# Tuning a nanobody against a bacterial sulfotransferase

The starting design is a 113-residue nanobody (VHH) with no well-defined place on its target, a sulfotransferase family protein from Gammaproteobacteria. The target sequence may cover only one domain of that protein. Every structure and change in binding described here is a computational prediction, not an observation.

Target: MGDTERLICILGMHRSGTSCVTGSLQQAGLFLGNCHTWNPHNKKGNRENQDFVDLHDDVLAANDGAWDRPPRKAVWSSAQLERAAELLRDNRSESPLGFKDPRTLLVLEGWKRVFPEIQFVGVVRHPNAVAQSLQKRSDMPAEQALTLWYAYNRVLLKEYRKKSFPILCFDEDEALFHRKLDRVAGQLGLNNGRGEQRFYDGQLKTSNSNLQQMERALPWKVKRLYKQILKRCL

Starting design: DVQLVESGGGLVQPGGSLRLSCAASESISGISSLAWYRQGPGEQRELVAVISKKGRAFYADSVKGRFTISRDNAKNMVYLLMSNLRPEDTAVYYCNRSVRAPWGQGTQVTVSS

Co-folded model of the target and the binder:
Amino acid sequence: MGDTERLICILGMHRSGTSCVTGSLQQAGLFLGNCHTWNPHNKKGNRENQDFVDLHDDVLAANDGAWDRPPRKAVWSSAQLERAAELLRDNRSESPLGFKDPRTLLVLEGWKRVFPEIQFVGVVRHPNAVAQSLQKRSDMPAEQALTLWYAYNRVLLKEYRKKSFPILCFDEDEALFHRKLDRVAGQLGLNNGRGEQRFYDGQLKTSNSNLQQMERALPWKVKRLYKQILKRCL
Amino acid sequence: DVQLVESGGGLVQPGGSLRLSCAASESISGISSLAWYRQGPGEQRELVAVISKKGRAFYADSVKGRFTISRDNAKNMVYLLMSNLRPEDTAVYYCNRSVRAPWGQGTQVTVSS
């Protein structure tokens, strides 16, 4: 890999605003990959490169897991590590390379082995907001959604504690959130948020109603983890 | 959306060879990685070989040196040449881009001694 190659991964639980963050960073100069991938979700702005998602799903499956059944530990085979390195080579650019796939939180150790200097940007959203979104999208029971929220965000906090990185709270006021996102883009050495068009996700407007729901029926460990992550948000 | 249909399986003696074929319903030239998986009796499906868009191949340790994956983007085909087959290679073989993409019926390989 070249001396100027950088890799930036957007970390966050499904339905936590990672696509919004990724789209804004893309407008600021983050390269999301050479797209020969066939992915209708990328066309709709989920900002996931299907090749990375496919690799992550294979790693999860090899560890008897899935995005909705997190494994206890995600061991990568040598073939999977080489596949990851090949993905990075195939997506070389003069711009920093980025990717977003919430599954990354479940398989993170392999990426740290393949690219030890990987940089992170985190995104968190209220657990009840995530659970409501998952219920609407896939009819997932709230208890299952909260269990998954915990599993993903526990890893997010653990990684933050090893080496801090910016974490954005998707539930904040829209203007404040975008100012913080511009600051993150500047910290990453991107075009400082002078995007040609601000990325808008209609789900940002619902975050105020979610404040009224923040404390409803949360298991104590979920509530505690959320408060711990909020203390570390920008 | 790309459908993949496996063929070429059969019964072989130990030490024998087979060539599996995987026909795609649409162009595969834009698909970065294609792979062969297998599932033995009572076992979980496992990755056997992966081939990148540029033709670089990666293999499970159990088949390295004996199997060769290839792809022909012009014909929308992926192949697995299996040599020096062993009874433990007995499995249903599947071609896919990832474990979450729809699976085909697979093709049975039986190595009998």

Residues are numbered sequentially along each chain, without an antibody numbering scheme. All substitutions are in the binder, and each trial is built on the running best, which is initially the starting design.

## Trial 1: F58Y

Is the F58Y variant predicted to bind the target more tightly than the running best? No; predicted binding is weaker.

The substitution adds a hydroxyl to an aromatic ring in CDR2. Neither version settles into a reliable pose, so contacts cannot explain the difference. The starting design stays.

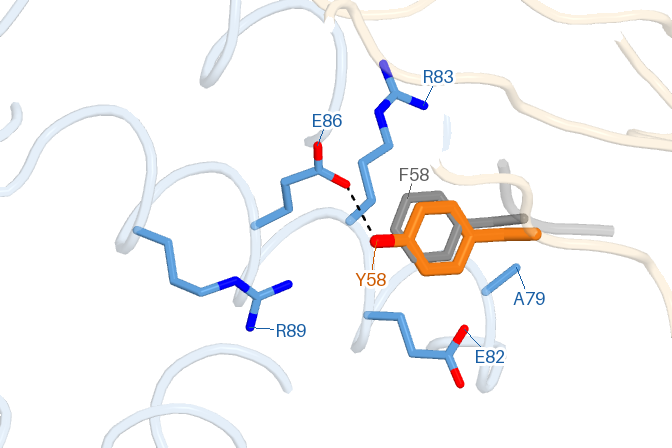
F58Y near target A79, E82, R83, E86 and R89, with the old side chain in gray, the new one in orange and target residues in blue. Only one of the repeated predictions is pictured each time, with dashes for its possible hydrogen bonds; the discussion ignores those that don't recur across predictions.

## Trial 2: S33T and R56K

What do S33T and R56K do to the computed strength of the complex? They strengthen it.

The binder now has a defined pose. In CDR1, T33 grazes target D51 and R83, while in CDR2, K56 rests against target E86. Threonine keeps serine's hydroxyl and adds a methyl group, and lysine keeps a positive charge suited to an acidic neighbor. Either could be responsible, and both enter the running best.

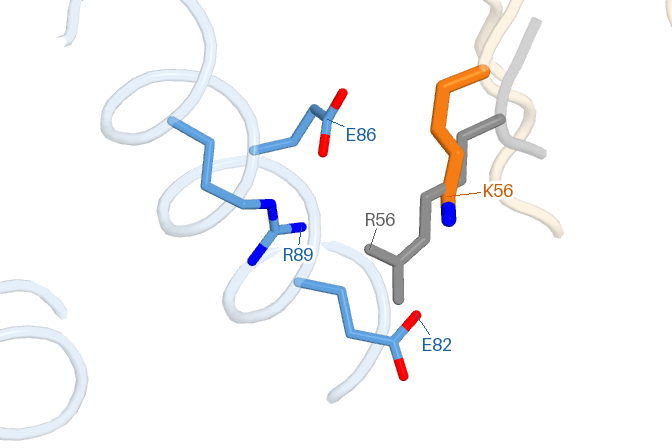
R56K with target E82, E86 and R89.

## Trial 3: V50D and S98A

Are V50D and S98A expected to make the binder stickier? No, it is likely to be far less sticky.

In the running best, V50 in CDR2 lies against target R83, and S98 in CDR3 against target D54. The variant has no dependable pose. Aspartate might seem a natural partner for arginine, but burying a charge is costly, especially on a surface with many acidic residues. Alanine also removes a hydroxyl, so the cause remains open. Neither substitution is kept.

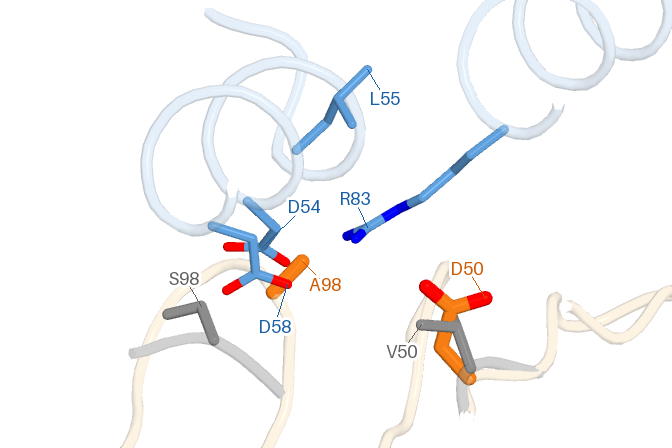
V50D and S98A overlaid on the earlier design's pose, with target D54, L55, D58 and R83.

## Trial 4: S32R and Y59F

With S32R and Y59F, is the binder predicted to hold the target more tightly? No; the predicted hold is weaker.

The binder's S32, in CDR1, touches and hydrogen-bonds to target D51, while Y59, in CDR2, only brushes target A79. After the substitutions the pose becomes uncertain. Arginine complements aspartate in charge, but may be too long to replace a close serine contact. Since Y59F comes with it, this is only an inference. Both are dropped.

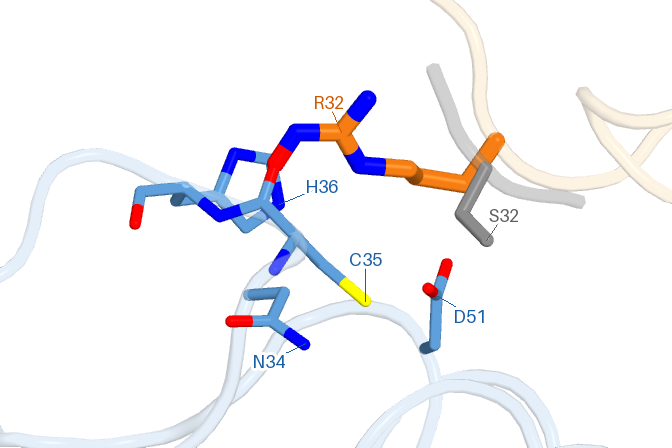
S32R with target N34, C35, H36 and D51.

## Trial 5: S52Y and A57G

How do S52Y and A57G affect the modelled strength of the complex? They increase it.

Neither of these CDR2 positions previously makes a lasting contact. The new Y52 hydrogen-bonds to target R83 and lies against R83, E86 and L87. Tyrosine suits such a mixed patch, offering a ring for nonpolar atoms and a hydroxyl for polar ones. The binder's G57 stays clear of the target, and S32 sits less snugly against target D51.

Tyrosine makes the visible new contacts, but glycine could contribute through loop shape. Both are carried forward.

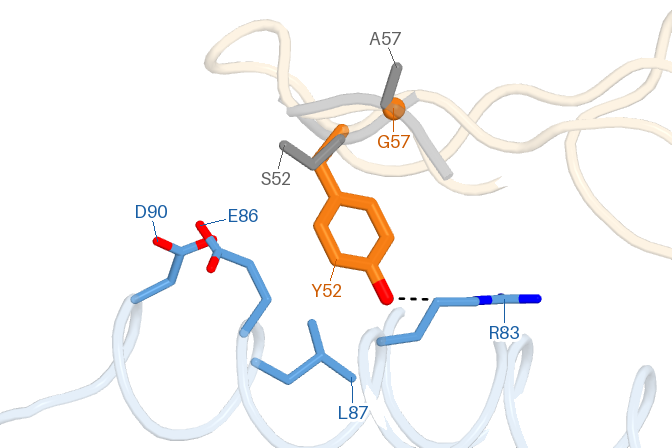
S52Y and A57G with target R83, E86, L87 and D90.

## Trial 6: V50G

Is V50G likely to make the modelled binder stickier toward the target? Yes, likely much stickier.

Valine leans on target R83, whereas glycine has no persistent contact. The pose shifts: framework L47 meets target A79, Y52 reaches target D51, and the backbone of framework D61 hydrogen-bonds to target S78. The binder's S98 draws away from target D54.

Valine probably props the binder out of a better fit. A need for room here would also be consistent with the poor result of the V50D variant. G50 joins the running best.

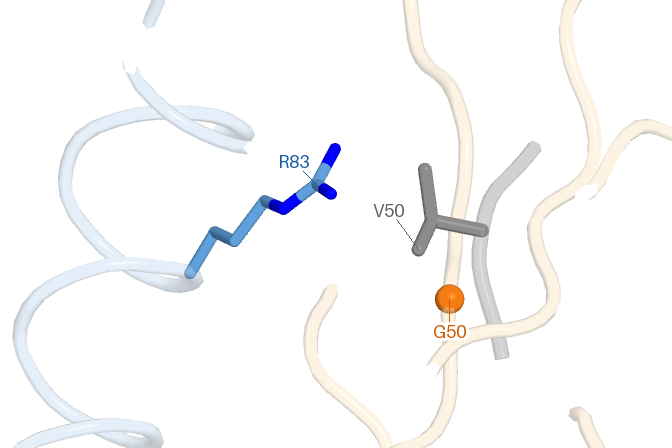
V50G with target R83.

## Trial 7: S98G and R100Y

Does the variant with S98G and R100Y bind more tightly in the prediction? No; it binds far more weakly.

Both positions are in CDR3. Beforehand, S98 skims target D54 and R100 lies against target D57; afterward, the binder cannot be placed reliably. Tyrosine removes a positive charge beside an aspartate, and glycine may loosen the loop. Either could do the damage, and neither is kept.

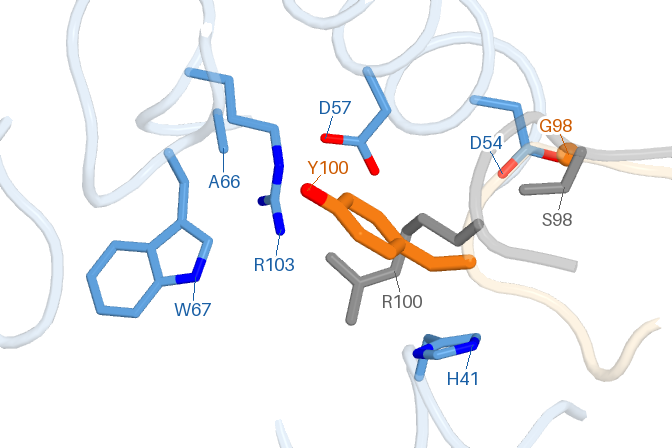
R100Y and S98G with target H41, D54, D57, A66, W67 and R103.

## Trial 8: S32G and Y59W

What do S32G and Y59W do to the predicted strength of the complex? They weaken it.

G32 still hydrogen-bonds to target D51, now through its backbone. Y59 lightly touches target S78, A79 and E82, while W59 brushes only A79. Elsewhere, binder T33 meets target R83, binder F58 meets target A79, and binder K54 forms a salt bridge with target D90.

However, T33 loses its hydrogen bond to target D51, Y52 leaves that same residue, and L47 leaves target A79. The lost contacts apparently matter more than the new ones, though neither substitution can be singled out. The running best is unchanged.

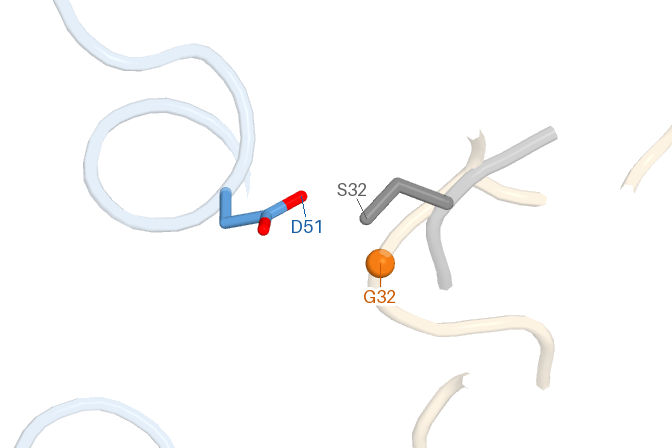
S32G with target D51.

## Trial 9: F58W and Y59M

Are F58W and Y59M expected to make the binder stickier? Yes, it is likely to be stickier.

W58 covers the same target residues as F58, namely E82, R83 and E86. Its larger ring may make better use of the nonpolar stems of these charged side chains. M59 remains peripheral, just reaching target A79 and E82. Binder D61 comes near target E82, a potentially repulsive pairing.

The contacts change too little to explain the gain or divide the credit. Both substitutions enter the running best.

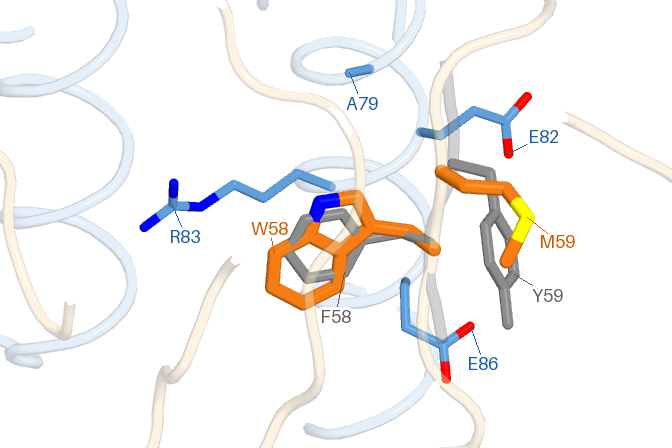
F58W and Y59M with target A79, E82, R83 and E86.

## Trial 10: S98N and R100K

Is binding predicted to be tighter with S98N and R100K? No; it is predicted to be much weaker.

Locally, the changes look harmless. N98 makes fuller contact with target D54 than serine does. Like arginine, K100 touches and forms a salt bridge with target D57 while lying near the positive target R103.

Yet the pose shifts. Binder Y52 gains a hydrogen bond to target D90, but framework Y37 loses its packing against target D58, and L47 leaves target A79 and Q80. Preserving a charge evidently need not preserve the wider fit. Both substitutions are dropped.

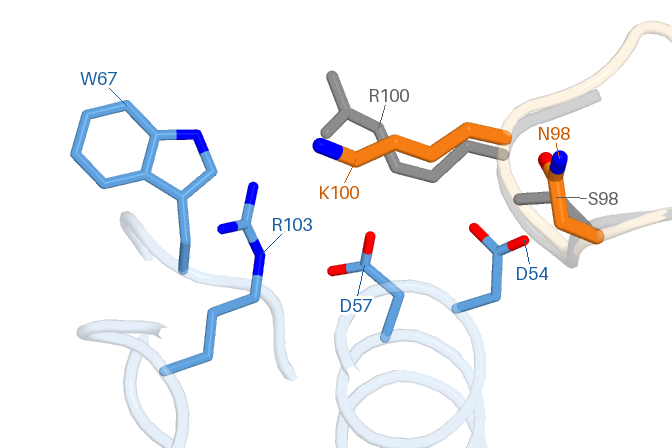
R100K and S98N with target D54, D57, W67 and R103.

## Trial 11: Y52E and W58F

What happens to the computed strength of the complex with Y52E and W58F? It falls sharply.

In the running best, Y52 spans target D51, E86, L87 and D90 and hydrogen-bonds to the backbone of target R83. W58 covers target E82, R83 and E86. The variant has no settled pose.

Glutamate at 52 is the likelier cause, since it replaces a ring with a negative charge among acidic residues, and earlier designs hold a pose with F58. The trial does not isolate it, however. Neither substitution is kept.

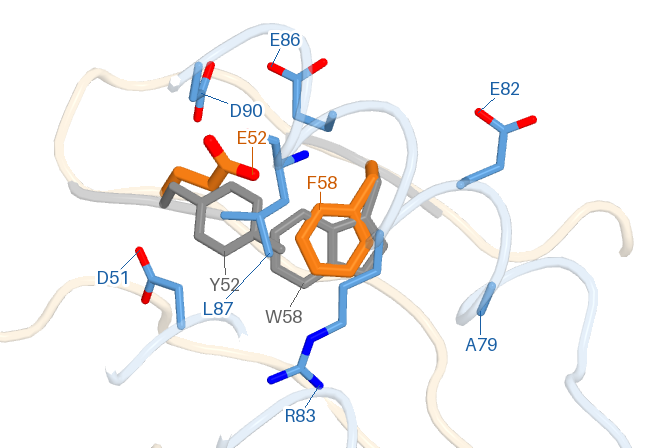
Y52E and W58F overlaid on the earlier design's pose, with target D51, A79, E82, R83, E86, L87 and D90.

## Trial 12: S32Q and G55K

Are S32Q and G55K likely to make the modelled binder stickier? No, likely far less sticky.

Q32 touches target D51 but lacks serine's hydrogen bond. In CDR2, where G55 only grazes target E86 and D90, K55 rests on E86 and forms salt bridges with both. Binder K53 also pairs with target D90, and Y52 hydrogen-bonds to it.

Meanwhile, T33 loses its hydrogen bond to target D51, Y37 its packing against target D58, and L47 its contact with target A79. Surface salt bridges must compete with water and may repay little of that loss. The pair is discarded.

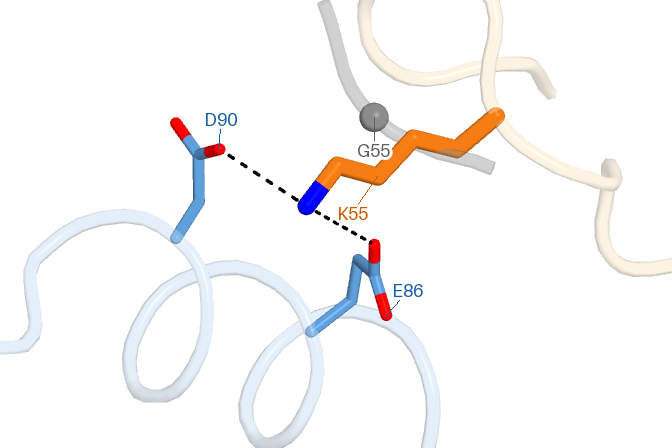
G55K with target E86 and D90.

## Trial 13: G57T

Is the G57T variant predicted to bind more tightly than the running best? No; predicted binding is far weaker.

The binder's G57 just reaches target E86, while T57 just reaches target E82. The pose moves, bringing S32 against target D51, and T33 and Y52 against target R83. However, S32 and T33 lose their hydrogen bonds to target D51, and Y37 loses its bond to target D58.

So wide a disturbance from a marginal contact suggests an effect on CDR2's shape. Glycine stays.

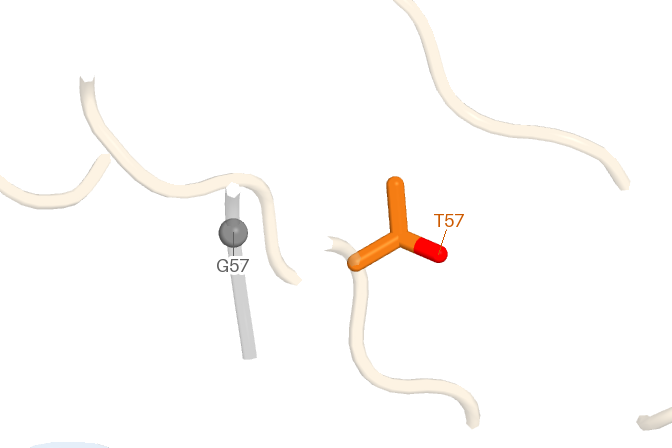
G57T, with no target residue close enough to be drawn.

## Trial 14: G57S

What does G57S do to the modelled strength of the complex? It weakens it greatly.

S57 lacks even glycine's light contact with target E86. Binder Q44 gains a hydrogen bond to target D64, and binder K56 settles against target E86, though near the like-charged target R89. T33 again loses its bond to target D51, and L47 leaves target A79 and Q80.

Serine is unbranched, so threonine's branching cannot be the whole problem. Glycine is retained.

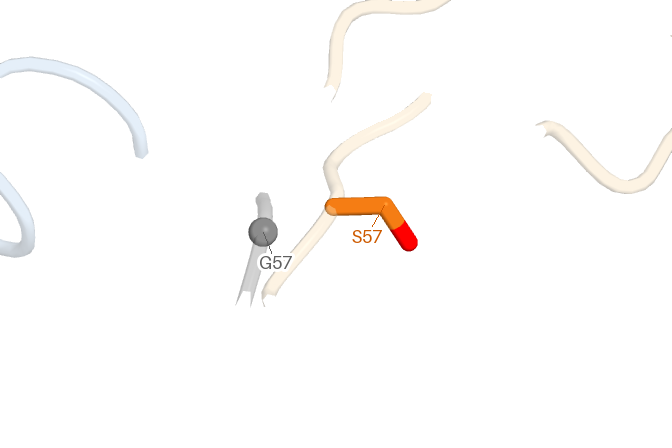
G57S, with no target residue near enough to be shown.

## Trial 15: G57A

Is G57A expected to make the binder stickier? No, it is likely to be much less sticky.

Alanine, the original residue, makes no sustained target contact. Binder W58 gains contact with target A79, S98 with target D54, and the V99 backbone hydrogen-bonds to target D58. Once more, T33 loses its bond to target D51, and L47 leaves target A79 and Q80.

Even a methyl group is costly here. Together, the threonine, serine and alanine results suggest that the loop needs a backbone conformation or close fit that glycine allows. G57 stays.

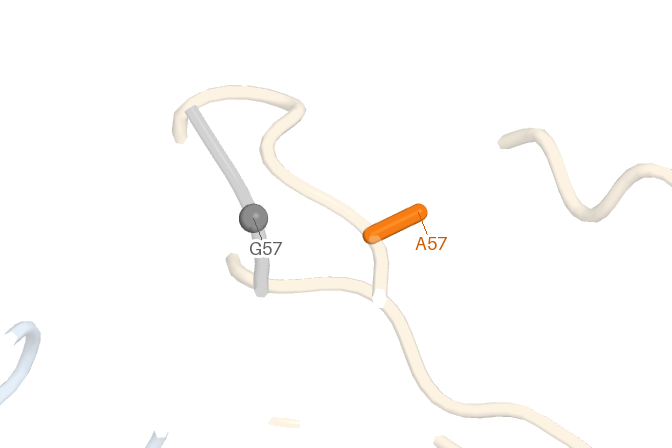
G57A, with no target residue within drawing range.

## The best design and what the target wants

The best design is that of trial 9, carrying S33T, V50G, S52Y, R56K, A57G, F58W and Y59M. It has a confidently predicted interface and is computed to bind far better than the start.

Final design: DVQLVESGGGLVQPGGSLRLSCAASESISGISTLAWYRQGPGEQRELVAGIYKKGKGWMADSVKGRFTISRDNAKNMVYLLMSNLRPEDTAVYYCNRSVRAPWGQGTQVTVSS

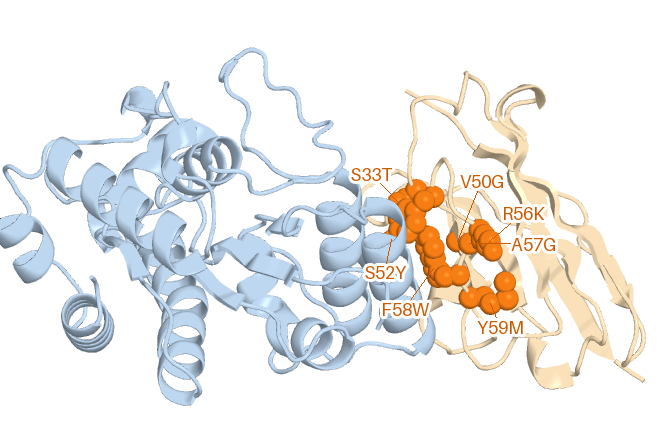
The whole final complex, with the target in pale blue, the binder in pale orange and side chains that differ from the start as orange spheres.

The site is largely helical and acidic. The predictions favor aromatic side chains in CDR2: Y52 across target D51, E86, L87 and D90, with a hydrogen bond to the R83 backbone, and W58 over target E82, R83 and E86. Beside them, the backbone of binder K56 bonds to target E86. Glycine is favored at binder positions 50 and 57, probably for room and loop shape, and these preferences have the clearest support because single substitutions test them.

In CDR1, the small hydroxyl side chains of S32 and T33 hydrogen-bond to target D51. In CDR3, nonpolar V99 lies against target D57, D58 and A61, and R100 forms a salt bridge with target D57.

The framework contributes too. Binder Y37 bonds to target D58, Q44 to the backbone of target A62, and the backbone of binder D61 to target S78. Binder L47 covers target A79 and Q80, binder A60 touches target A79, and binder K64 pairs with target E82.

The predictions argue against adding a side chain at binder position 57 or restoring valine at 50. With less certainty, since the substitutions come in pairs, they disfavor acidic residues at 50 or 52 and replacing S32, S98 or R100. They also warn against gaining salt bridges at the expense of the hydrogen bonds to target D51 and the framework's packing.